The target is a DUF5133 domain-containing protein from Streptomyces, and the binder is an antibody Fv made of a VH and a VL chain.

Target sequence: MITPQPQILRALLARYADARIMQFENDTAANRSVLDDIAYTLCVTTGTCGIEEALATADDFLAGQQRAARAPRLSAPDTTPVSPTLAA

Starting design: VH: QVQLVQSGAEVKKPGASVKVSCKAFGYTYGILQIHWVRQAPGQGLEWVGWIILEIGFTNYAQKFQGRVTMTRDTSISTAYMELSRLRSDDTAVYYCARVNPSERAFDIWGQGTMVTVSS VL: DIQMTQSPSSVSASVGDRVTIACRASESIGKKLNWYQQRPGKAPQLLIYAASNLQSGVPSRFSGSGSGTDFTLTINSLQPEDFATYYCQQLNPQYATFGGGTKLEIK

The two are predicted to dock like this:
Amino acid sequence: MITPQPQILRALLARYADARIMQFENDTAANRSVLDDIAYTLCVTTGTCGIEEALATADDFLAGQQRAARAPRLSAPDTTPVSPTLAA
Amino acid sequence: QVQLVQSGAEVKKPGASVKVSCKAFGYTYGILQIHWVRQAPGQGLEWVGWIILEIGFTNYAQKFQGRVTMTRDTSISTAYMELSRLRSDDTAVYYCARVNPSERAFDIWGQGTMVTVSS
Amino acid sequence: DIQMTQSPSSVSASVGDRVTIACRASESIGKKLNWYQQRPGKAPQLLIYAASNLQSGVPSRFSGSGSGTDFTLTINSLQPEDFATYYCQQLNPQYATFGGGTKLEIK
């Protein structure tokens, strides 16, 4: 329904990368717990069930944001179907 | 080590609101996801919703949309659930529980808060 | 949303019996199935996560099995403390759904 803001996703991805490095360099229960926490949060925020899916979904979303930020100045949205979004 | 301690029992009239708290103890750092589950007397468990304390994201069961609000105060590691426009069938014990991200299960539960709605 | 159907709703058994409780999901949930025990007047407690893994401190007489849509909790050699209500639960990152519960009563 509602997707997270890109800056939240970027921050979670950065924290995930850091936690991966910390766990790889120092395999402790504390580092595994931090890694698992961030991985689960990425799943929650991307609407996915596993970390690989979450990373792919986040990458696709951010890639779409990057394309939208380059904004096609030539297109008008007059042919875009308008679908009502159900408010939760 | 982690414990969830909930606020005390509440007695409310129909139409009122109730706000239940769930304080986490022994939780030092991380992303804490708290779920709320209720149980009417003699009935089963009913999921209400969740909140992620650090970022404030929430998700509510459809049944409670528009009547439930989940908030938090990260400075005291506390989650809140507020239920408005109470009616007699909201009488239940309300539990908070955390998700263990490795197990993907509710491994720690609060003791429960009885909310009684009666005229 | 995913619905969980639990059977039987109640069962009477004696100490030493073997009991099997079933749980069915309305669509495949892989192994994302948890079991909880609730003793009267107490909060639920986690027994089994990911369909078949025993939570720390849970006696080995408890076991879980299944994948996809059909899941089973088995209690071998019932003890007096096992008379409680049992709930299955699907948990995905977006929401949870509980089964209706199975009350296990002493015969």

The site centres on a helical stretch of the target, where acidic Asp36 and Asp37 lead into Tyr40, Thr41, Cys43, Val44 and Thr45. Nearby lie helical Ile8, Leu12 and Arg15, the N-terminal loop from Met1 to Gln5, and a loop containing Gly47 to Cys49. Residues are numbered sequentially along each chain, without an antibody numbering scheme.

Every structure and binding outcome here comes from computation, and none from experiment. Each trial makes one or more swaps in the template, meaning the best design so far, and is judged against it.

Problem 1. What happens when the starting design receives VH P101I, in CDR-H3?

Solution. The result is a large predicted loss, and the template stays as it is. VH Pro101 rests against target Asp36, Asp37 and Tyr40, whereas the isoleucine variant cannot be placed reliably on the target. A compact ring may suit this helical surface better than a branched side chain, and proline may also hold the loop in shape.

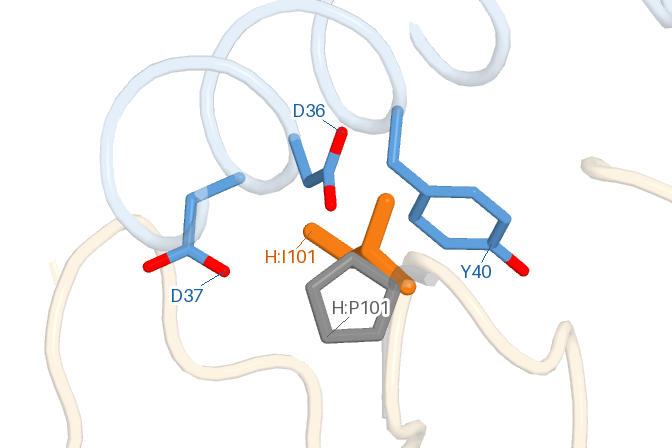
VH P101I is laid onto the earlier design's pose near target Asp36, Asp37 and Tyr40, with the old side chain gray, the new one orange and target residues blue. Each close-up shows one of several predicted models, with close polar atoms joined by dashes; only those that persist from model to model count as bonds in the text.

Problem 2. How does the design fare with aromatic rings in CDR-H3 and CDR-L3, through VH R104Y/VL P93F?

Solution. Computed binding goes down sharply, so neither swap is kept. In the template, VH Arg104 lies against target Tyr40 and hydrogen-bonds to the Cys49 backbone, while VL Pro93 nestles against target Cys43, Val44 and Cys49. The variant has no dependable binding geometry. Crowding is a possible cause, but the trial cannot say which swap is responsible.

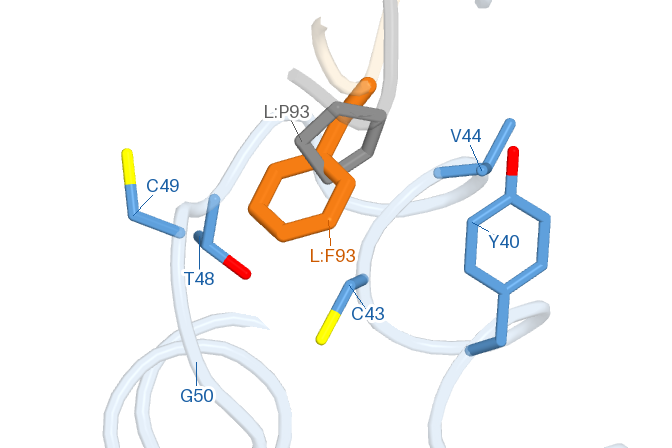
VL P93F is shown with target Tyr40, Cys43, Val44 and Cys49.

Problem 3. What is the effect of a smaller, more polar residue in CDR-H2, VH I55T?

Solution. The predicted effect is negative, and isoleucine stays. VH Ile55 only grazes target Thr45, yet with threonine the placement of the antibody becomes uncertain. So faint a contact does not explain the result, although a preference for nonpolar side chains here is plausible.

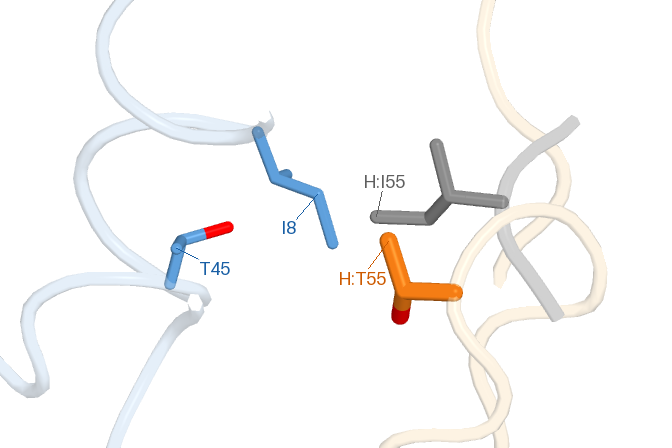
VH I55T is shown beside target Ile8 and Thr45.

Problem 4. What follows from VH F57V/VL P93W, which shrinks a CDR-H2 residue and enlarges one in CDR-L3?

Solution. Predicted affinity decreases greatly, and the pair is dropped. VH Phe57 covers target Pro4, Ile8 and Thr45, a patch that valine is probably too short to span. Tryptophan, meanwhile, may not fit where VL Pro93 meets target Cys43, Val44 and Cys49. No trustworthy complex emerges for the variant, and either swap or both could be at fault.

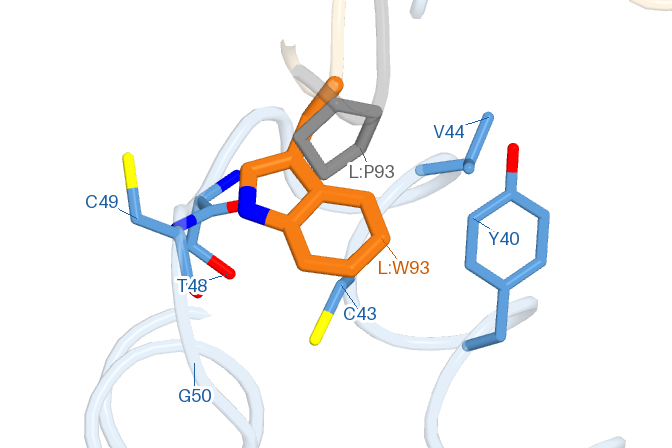
VL P93W appears among target Tyr40, Cys43, Val44 and Cys49.

Problem 5. Does an extra carbon in CDR-H3, from VH V99I, make a difference?

Solution. Computed binding is essentially unchanged, and the template keeps valine. Both side chains sit against target Tyr40. The position apparently has room for a slightly larger aliphatic group but draws no benefit from it.

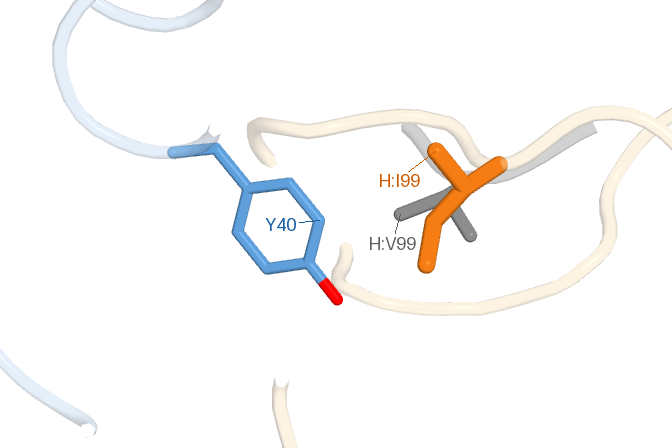
VH V99I is shown next to target Tyr40.

Problem 6. What happens when VH E54Q removes a negative charge from CDR-H2?

Solution. The predicted effect is neutral, so glutamate remains. VH Glu54 forms a salt bridge with target Arg15, while glutamine makes no lasting contact with the target. The bridge seems to contribute little overall, perhaps because pairing the charges barely repays the cost of taking them out of water.

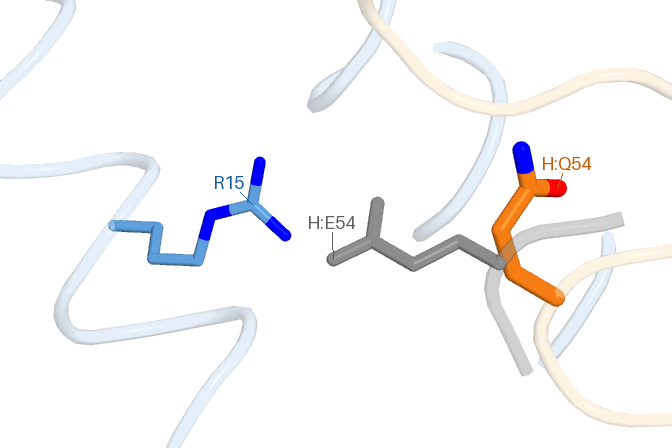
VH E54Q is shown with target Arg15.

Problem 7. How does VH I52Q/R104V, spanning CDR-H2 and CDR-H3, compare with the template?

Solution. Predicted affinity stays about level, and the swaps are not carried forward. VH Ile52 leans on target Val44, whereas glutamine just brushes Thr41. Valine at VH 104 lacks arginine's hydrogen bond to the target Cys49 backbone and hardly reaches Tyr40.

The antibody also shifts, parting VH Phe57 from target Ile8 and VL Pro93 from target Val44. In exchange, VH Gln33 meets target Tyr40, VL Asn92 meets target Cys49, and VL Gln94 hydrogen-bonds to the target Cys43 backbone. These new contacts may offset the lost ones.

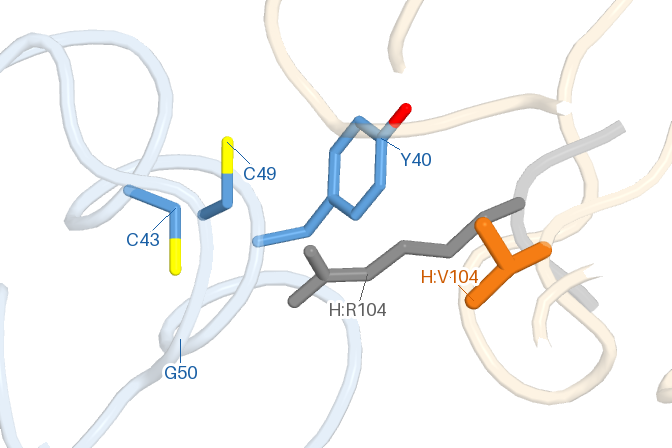
VH R104V is shown near target Tyr40, Cys43 and Cys49.

Problem 8. What does VH R104L do as a single swap in CDR-H3?

Solution. It is expected to reduce affinity severely, and arginine is retained. A leucine side chain cannot reproduce the hydrogen bond to the target Cys49 backbone, even if it could lie along Tyr40, and the variant finds no convincing position. That bond cannot be the whole explanation, since valine also lacks it and is tolerated alongside VH I52Q. Side-chain shape or the rearrangement in that trial may account for the difference.

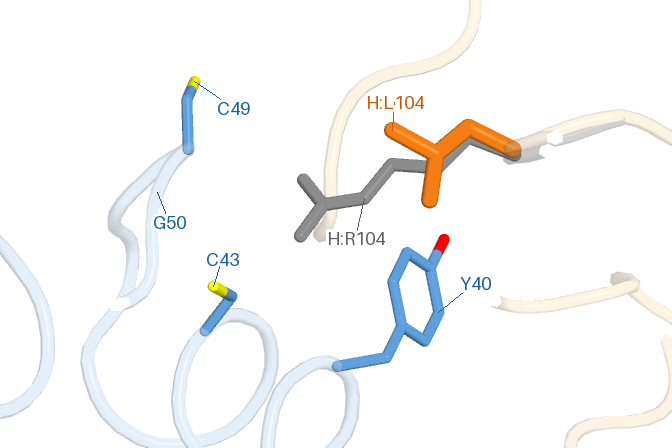
VH R104L is laid onto the earlier design's pose beside target Tyr40, Cys43 and Cys49.

Problem 9. What comes of trimming one CDR-H2 residue and reversing the charge of another, in VH I52V/E54R?

Solution. The predicted effect is strongly negative, leaving the template unchanged. VH Ile52 and Glu54 engage target Val44 and Arg15 respectively, but the variant's contacts cannot be assigned with confidence. Since simply neutralizing VH Glu54 costs little, repulsion from target Arg15 is a likelier factor than the missing bridge. Poorer packing by valine may also contribute.

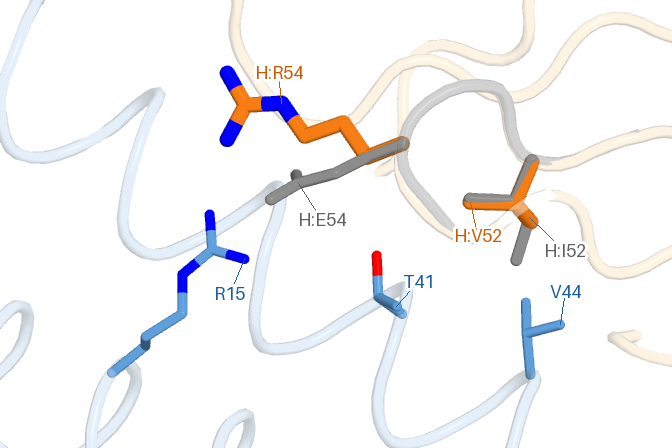
VH I52V/E54R is overlaid on the earlier design's pose with target Arg15, Thr41 and Val44.

Problem 10. How does the design respond to VH Q33F, which replaces an amide with a ring in CDR-H1?

Solution. This is a large predicted gain, and the variant becomes the template. VH Gln33 only skims target Tyr40 and Val44, whereas phenylalanine packs against Tyr40 and Thr41. Elsewhere, VL Gln94 adds a hydrogen bond to the target Cys43 backbone, and VH Ile31 loses contact with target Thr41. The broad nonpolar ring probably fills space against the helix that glutamine leaves loosely occupied.

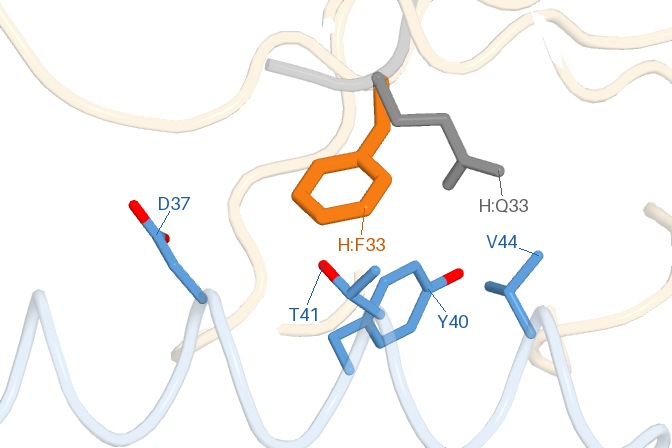
VH Q33F is shown with target Asp37, Tyr40, Thr41 and Val44.

Problem 11. With VH Phe33 in place, what does VH I55L/F57Y do in CDR-H2?

Solution. Predicted affinity increases, and both swaps join the template. VH Ile55 has only glancing contact with target Thr41 and Thr45, while leucine settles against Ile8. Tyrosine at VH 57 preserves the ring's packing with target Ile2, Pro4, Ile8 and Thr45 and adds a hydrogen bond to the Gln5 backbone. Both changes plausibly secure the target's N-terminal region, but they arrive together and the antibody shifts, so neither earns sole credit.

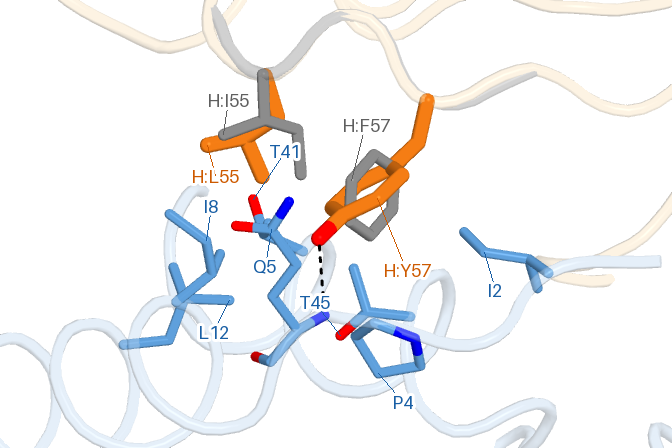
VH I55L/F57Y is shown near target Ile2, Pro4, Gln5, Ile8 and Thr45, with the old binder laid onto the new pose.

Problem 12. What is the outcome of VH G30A/VL Y95Q, in CDR-H1 and CDR-L3?

Solution. Computed binding holds steady, and the template is retained. Alanine at VH 30, like glycine, scarcely reaches target Asp37, and neither residue at VL 95 engages the target consistently. VH Phe33 picks up contact with target Val44, with no evident net benefit.

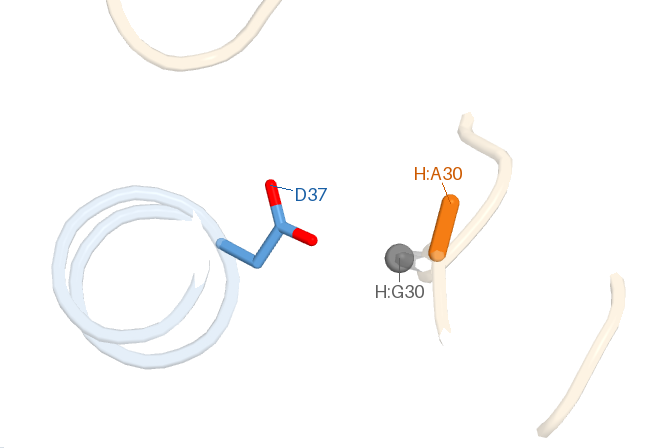
VH G30A is shown beside target Asp37.

Problem 13. What results from removing a CDR-H2 hydroxyl and adding a CDR-L3 ring, in VH Y57F/VL A96Y?

Solution. Computed binding goes down steeply, and both swaps are discarded. Phenylalanine at VH 57 keeps the ring contacts but gives up the hydrogen bond to the target Gln5 backbone. VL Ala96 has no stable target contact, whereas tyrosine hydrogen-bonds to target Tyr40.

The antibody moves, bringing VL Pro93 to target Thr48 and VL Gln94 to target Met1, while VH Trp50, Ile52 and Leu55 lose target Ile2, Val44 and Ile8 respectively. Since earlier templates accommodate VH Phe57, the added bulk at VL 96 may be levering CDR-H2 away, though this trial does not isolate it.

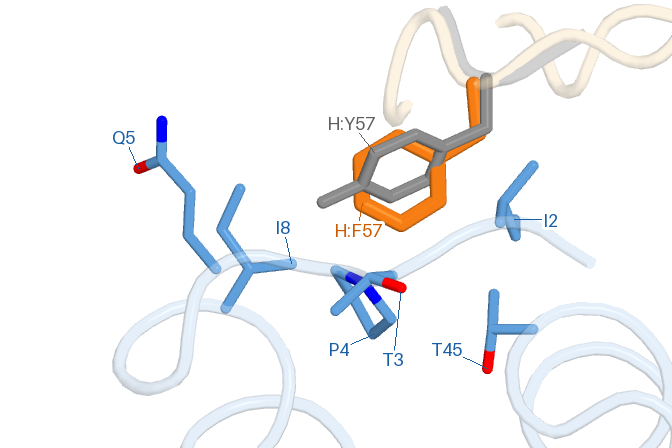
VH Y57F is shown with target Ile2, Pro4, Gln5, Ile8 and Thr45.

Problem 14. How does VH Y57T/S102K, in CDR-H2 and CDR-H3, affect the design?

Solution. The pair brings a predicted loss and is not kept. Threonine at VH 57 merely brushes target Ile2, giving up tyrosine's broad packing and its bond to Gln5. Lysine at VH 102 loses serine's hydrogen bond to target Asp36 and finds no steady partner, despite its complementary charge. As the complex shifts, VH Pro101 leaves target Asp36, and VL Pro93 trades target Tyr40 and Cys43 for Thr48. Either swap could contribute.

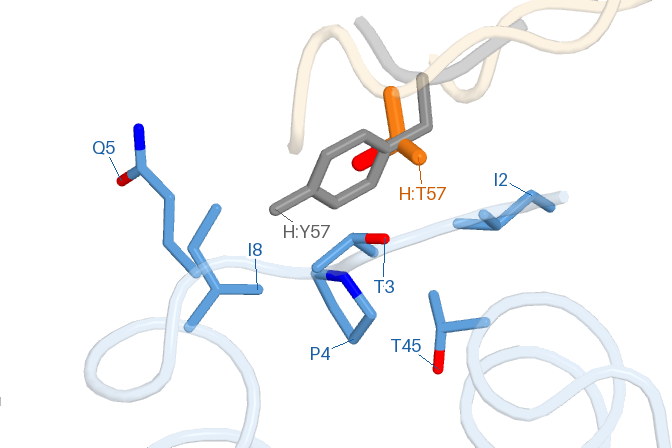
VH Y57T appears beside target Ile2, Pro4, Gln5, Ile8 and Thr45.

Problem 15. What happens when VH S102G removes a CDR-H3 side chain altogether?

Solution. Predicted affinity is about the same, and serine stays. Glycine loses the hydrogen bond to target Asp36 and keeps only marginal contact with it. That bond therefore looks dispensable, suggesting that the previous trial suffers more from removing tyrosine or introducing lysine.

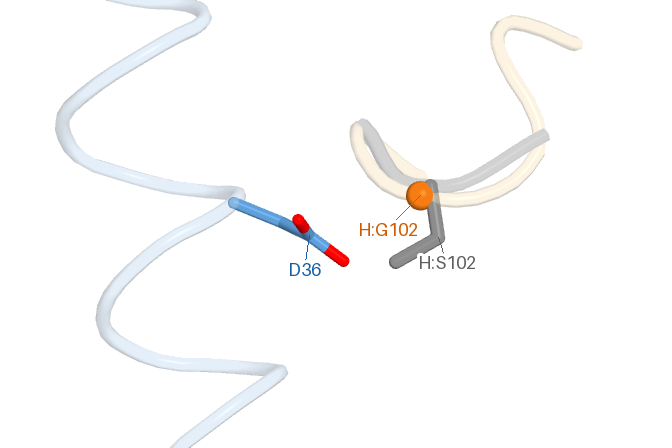
VH S102G is shown next to target Asp36.

Problem 16. What is the effect of relocating aromatic bulk within CDR-H2, through VH L55W/Y57A?

Solution. The combination is expected to reduce affinity, so the template stands. Tryptophan at VH 55 extends leucine's contact with target Ile8 to Leu12, Thr41 and Thr45, but alanine at VH 57 keeps none of tyrosine's interactions. In the shifted complex, VH Ile31 exchanges packing on target Asp37 for Thr41, and target Val44 gains VH Phe33 while losing VH Ile52. The larger ring apparently cannot make up for releasing the target's N-terminal loop, although tryptophan is not tested alone.

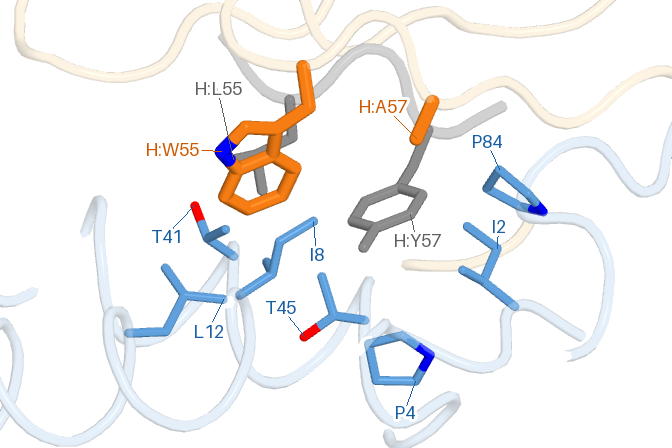
VH L55W/Y57A is shown with target Ile2, Pro4, Ile8, Leu12, Thr41 and Thr45.

Problem 17. How does the design fare with VH P101M/VL T97E, in CDR-H3 and CDR-L3?

Solution. Predicted affinity decreases, and neither swap is adopted. Methionine keeps proline's contacts with target Asp37 and Tyr40 but misses Asp36. VH Ile31 gains target Thr41, while VH Phe33 trades that residue for Val44. Neither threonine nor glutamate at VL 97 holds a target contact. The result fits a preference for proline at VH 101, though an indirect effect of the new charge remains possible.

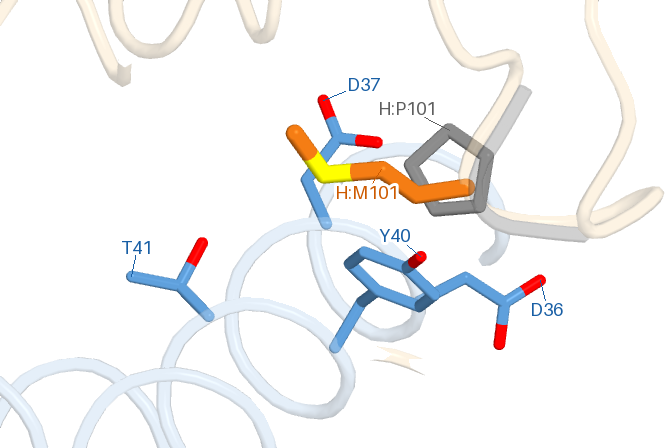
VH P101M is shown near target Asp36, Asp37, Tyr40 and Thr41.

Problem 18. What follows from enlarging neighbouring CDR-H1 residues with VH G30I/I31Y?

Solution. The predicted effect is positive, and the variant becomes the template. Where VH Gly30 hardly meets target Asp37, isoleucine packs against Asp37 and Ile38, and its backbone hydrogen-bonds to Asp37. Tyrosine at VH 31 retains that position's backbone bond to target Asp37, moves its packing from Asp37 to Leu12 and Thr41, and hydrogen-bonds to Arg15.

The antibody adjusts, with VH Phe33 replacing VH Ile52 against target Val44 and VH Glu54 losing its salt bridge to target Arg15. Fuller coverage of the helices probably outweighs these losses, but each swap's share is unknown.

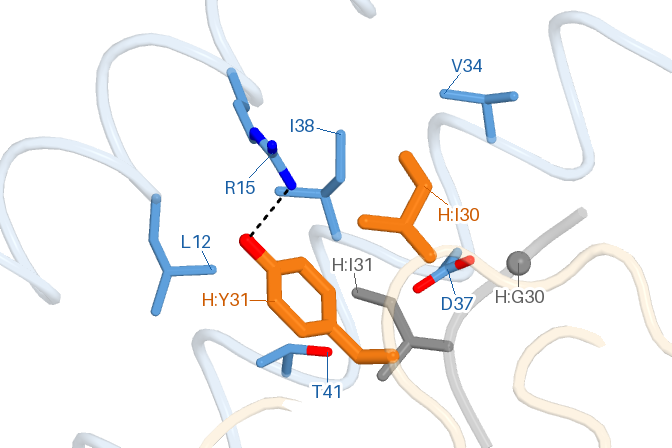
VH G30I/I31Y is shown with target Leu12, Arg15, Asp37, Ile38 and Thr41.

The best design overall carries VH G30I/I31Y/Q33F/I55L/F57Y with VL unchanged. Its interface is modelled with confidence, and it represents a large predicted gain over the start.

Final design: VH: QVQLVQSGAEVKKPGASVKVSCKAFGYTYIYLFIHWVRQAPGQGLEWVGWIILELGYTNYAQKFQGRVTMTRDTSISTAYMELSRLRSDDTAVYYCARVNPSERAFDIWGQGTMVTVSS VL: DIQMTQSPSSVSASVGDRVTIACRASESIGKKLNWYQQRPGKAPQLLIYAASNLQSGVPSRFSGSGSGTDFTLTINSLQPEDFATYYCQQLNPQYATFGGGTKLEIK

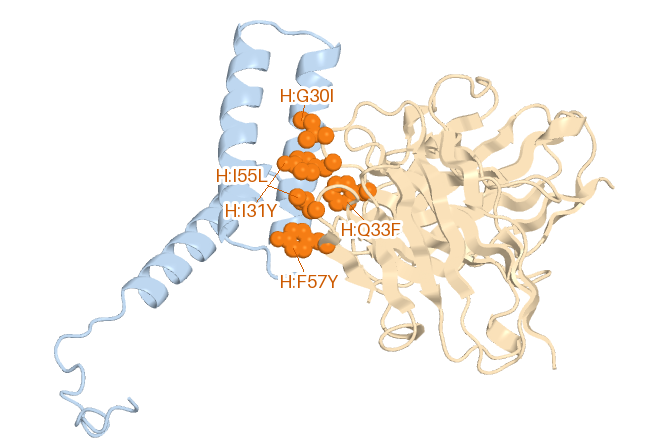
The whole final complex is shown with the target pale blue, the binder pale orange and the side chains that differ from the start as orange spheres.

Against this target, the predictions favor nonpolar and aromatic coverage of the helix around Tyr40, Thr41 and Val44. The clearest evidence is for phenylalanine at VH 33. Further support, obtained only in pairs, goes to VH Ile30 with Tyr31, reaching target Asp37, Ile38, Leu12 and Arg15, and to VH Leu55 with Tyr57, covering target Ile8 and the N-terminal loop. Both tyrosines combine packing with hydrogen bonding.

Around these, the predictions favor keeping compact prolines at VH 101 and VL 93, valine or isoleucine at VH 99, and arginine at VH 104 against target Tyr40 and Cys49. VH Trp50 and VL Gln94 also contact the target, but no trial varies them. The salt bridge from VH Glu54 and the hydrogen bond from VH Ser102 appear optional.

The single swaps to avoid, on these predictions, are VH P101I, I55T and R104L. Paired trials also caution against small residues at VH 57, bulky rings at VL 93 or 96, and positive charges at VH 54 or 102.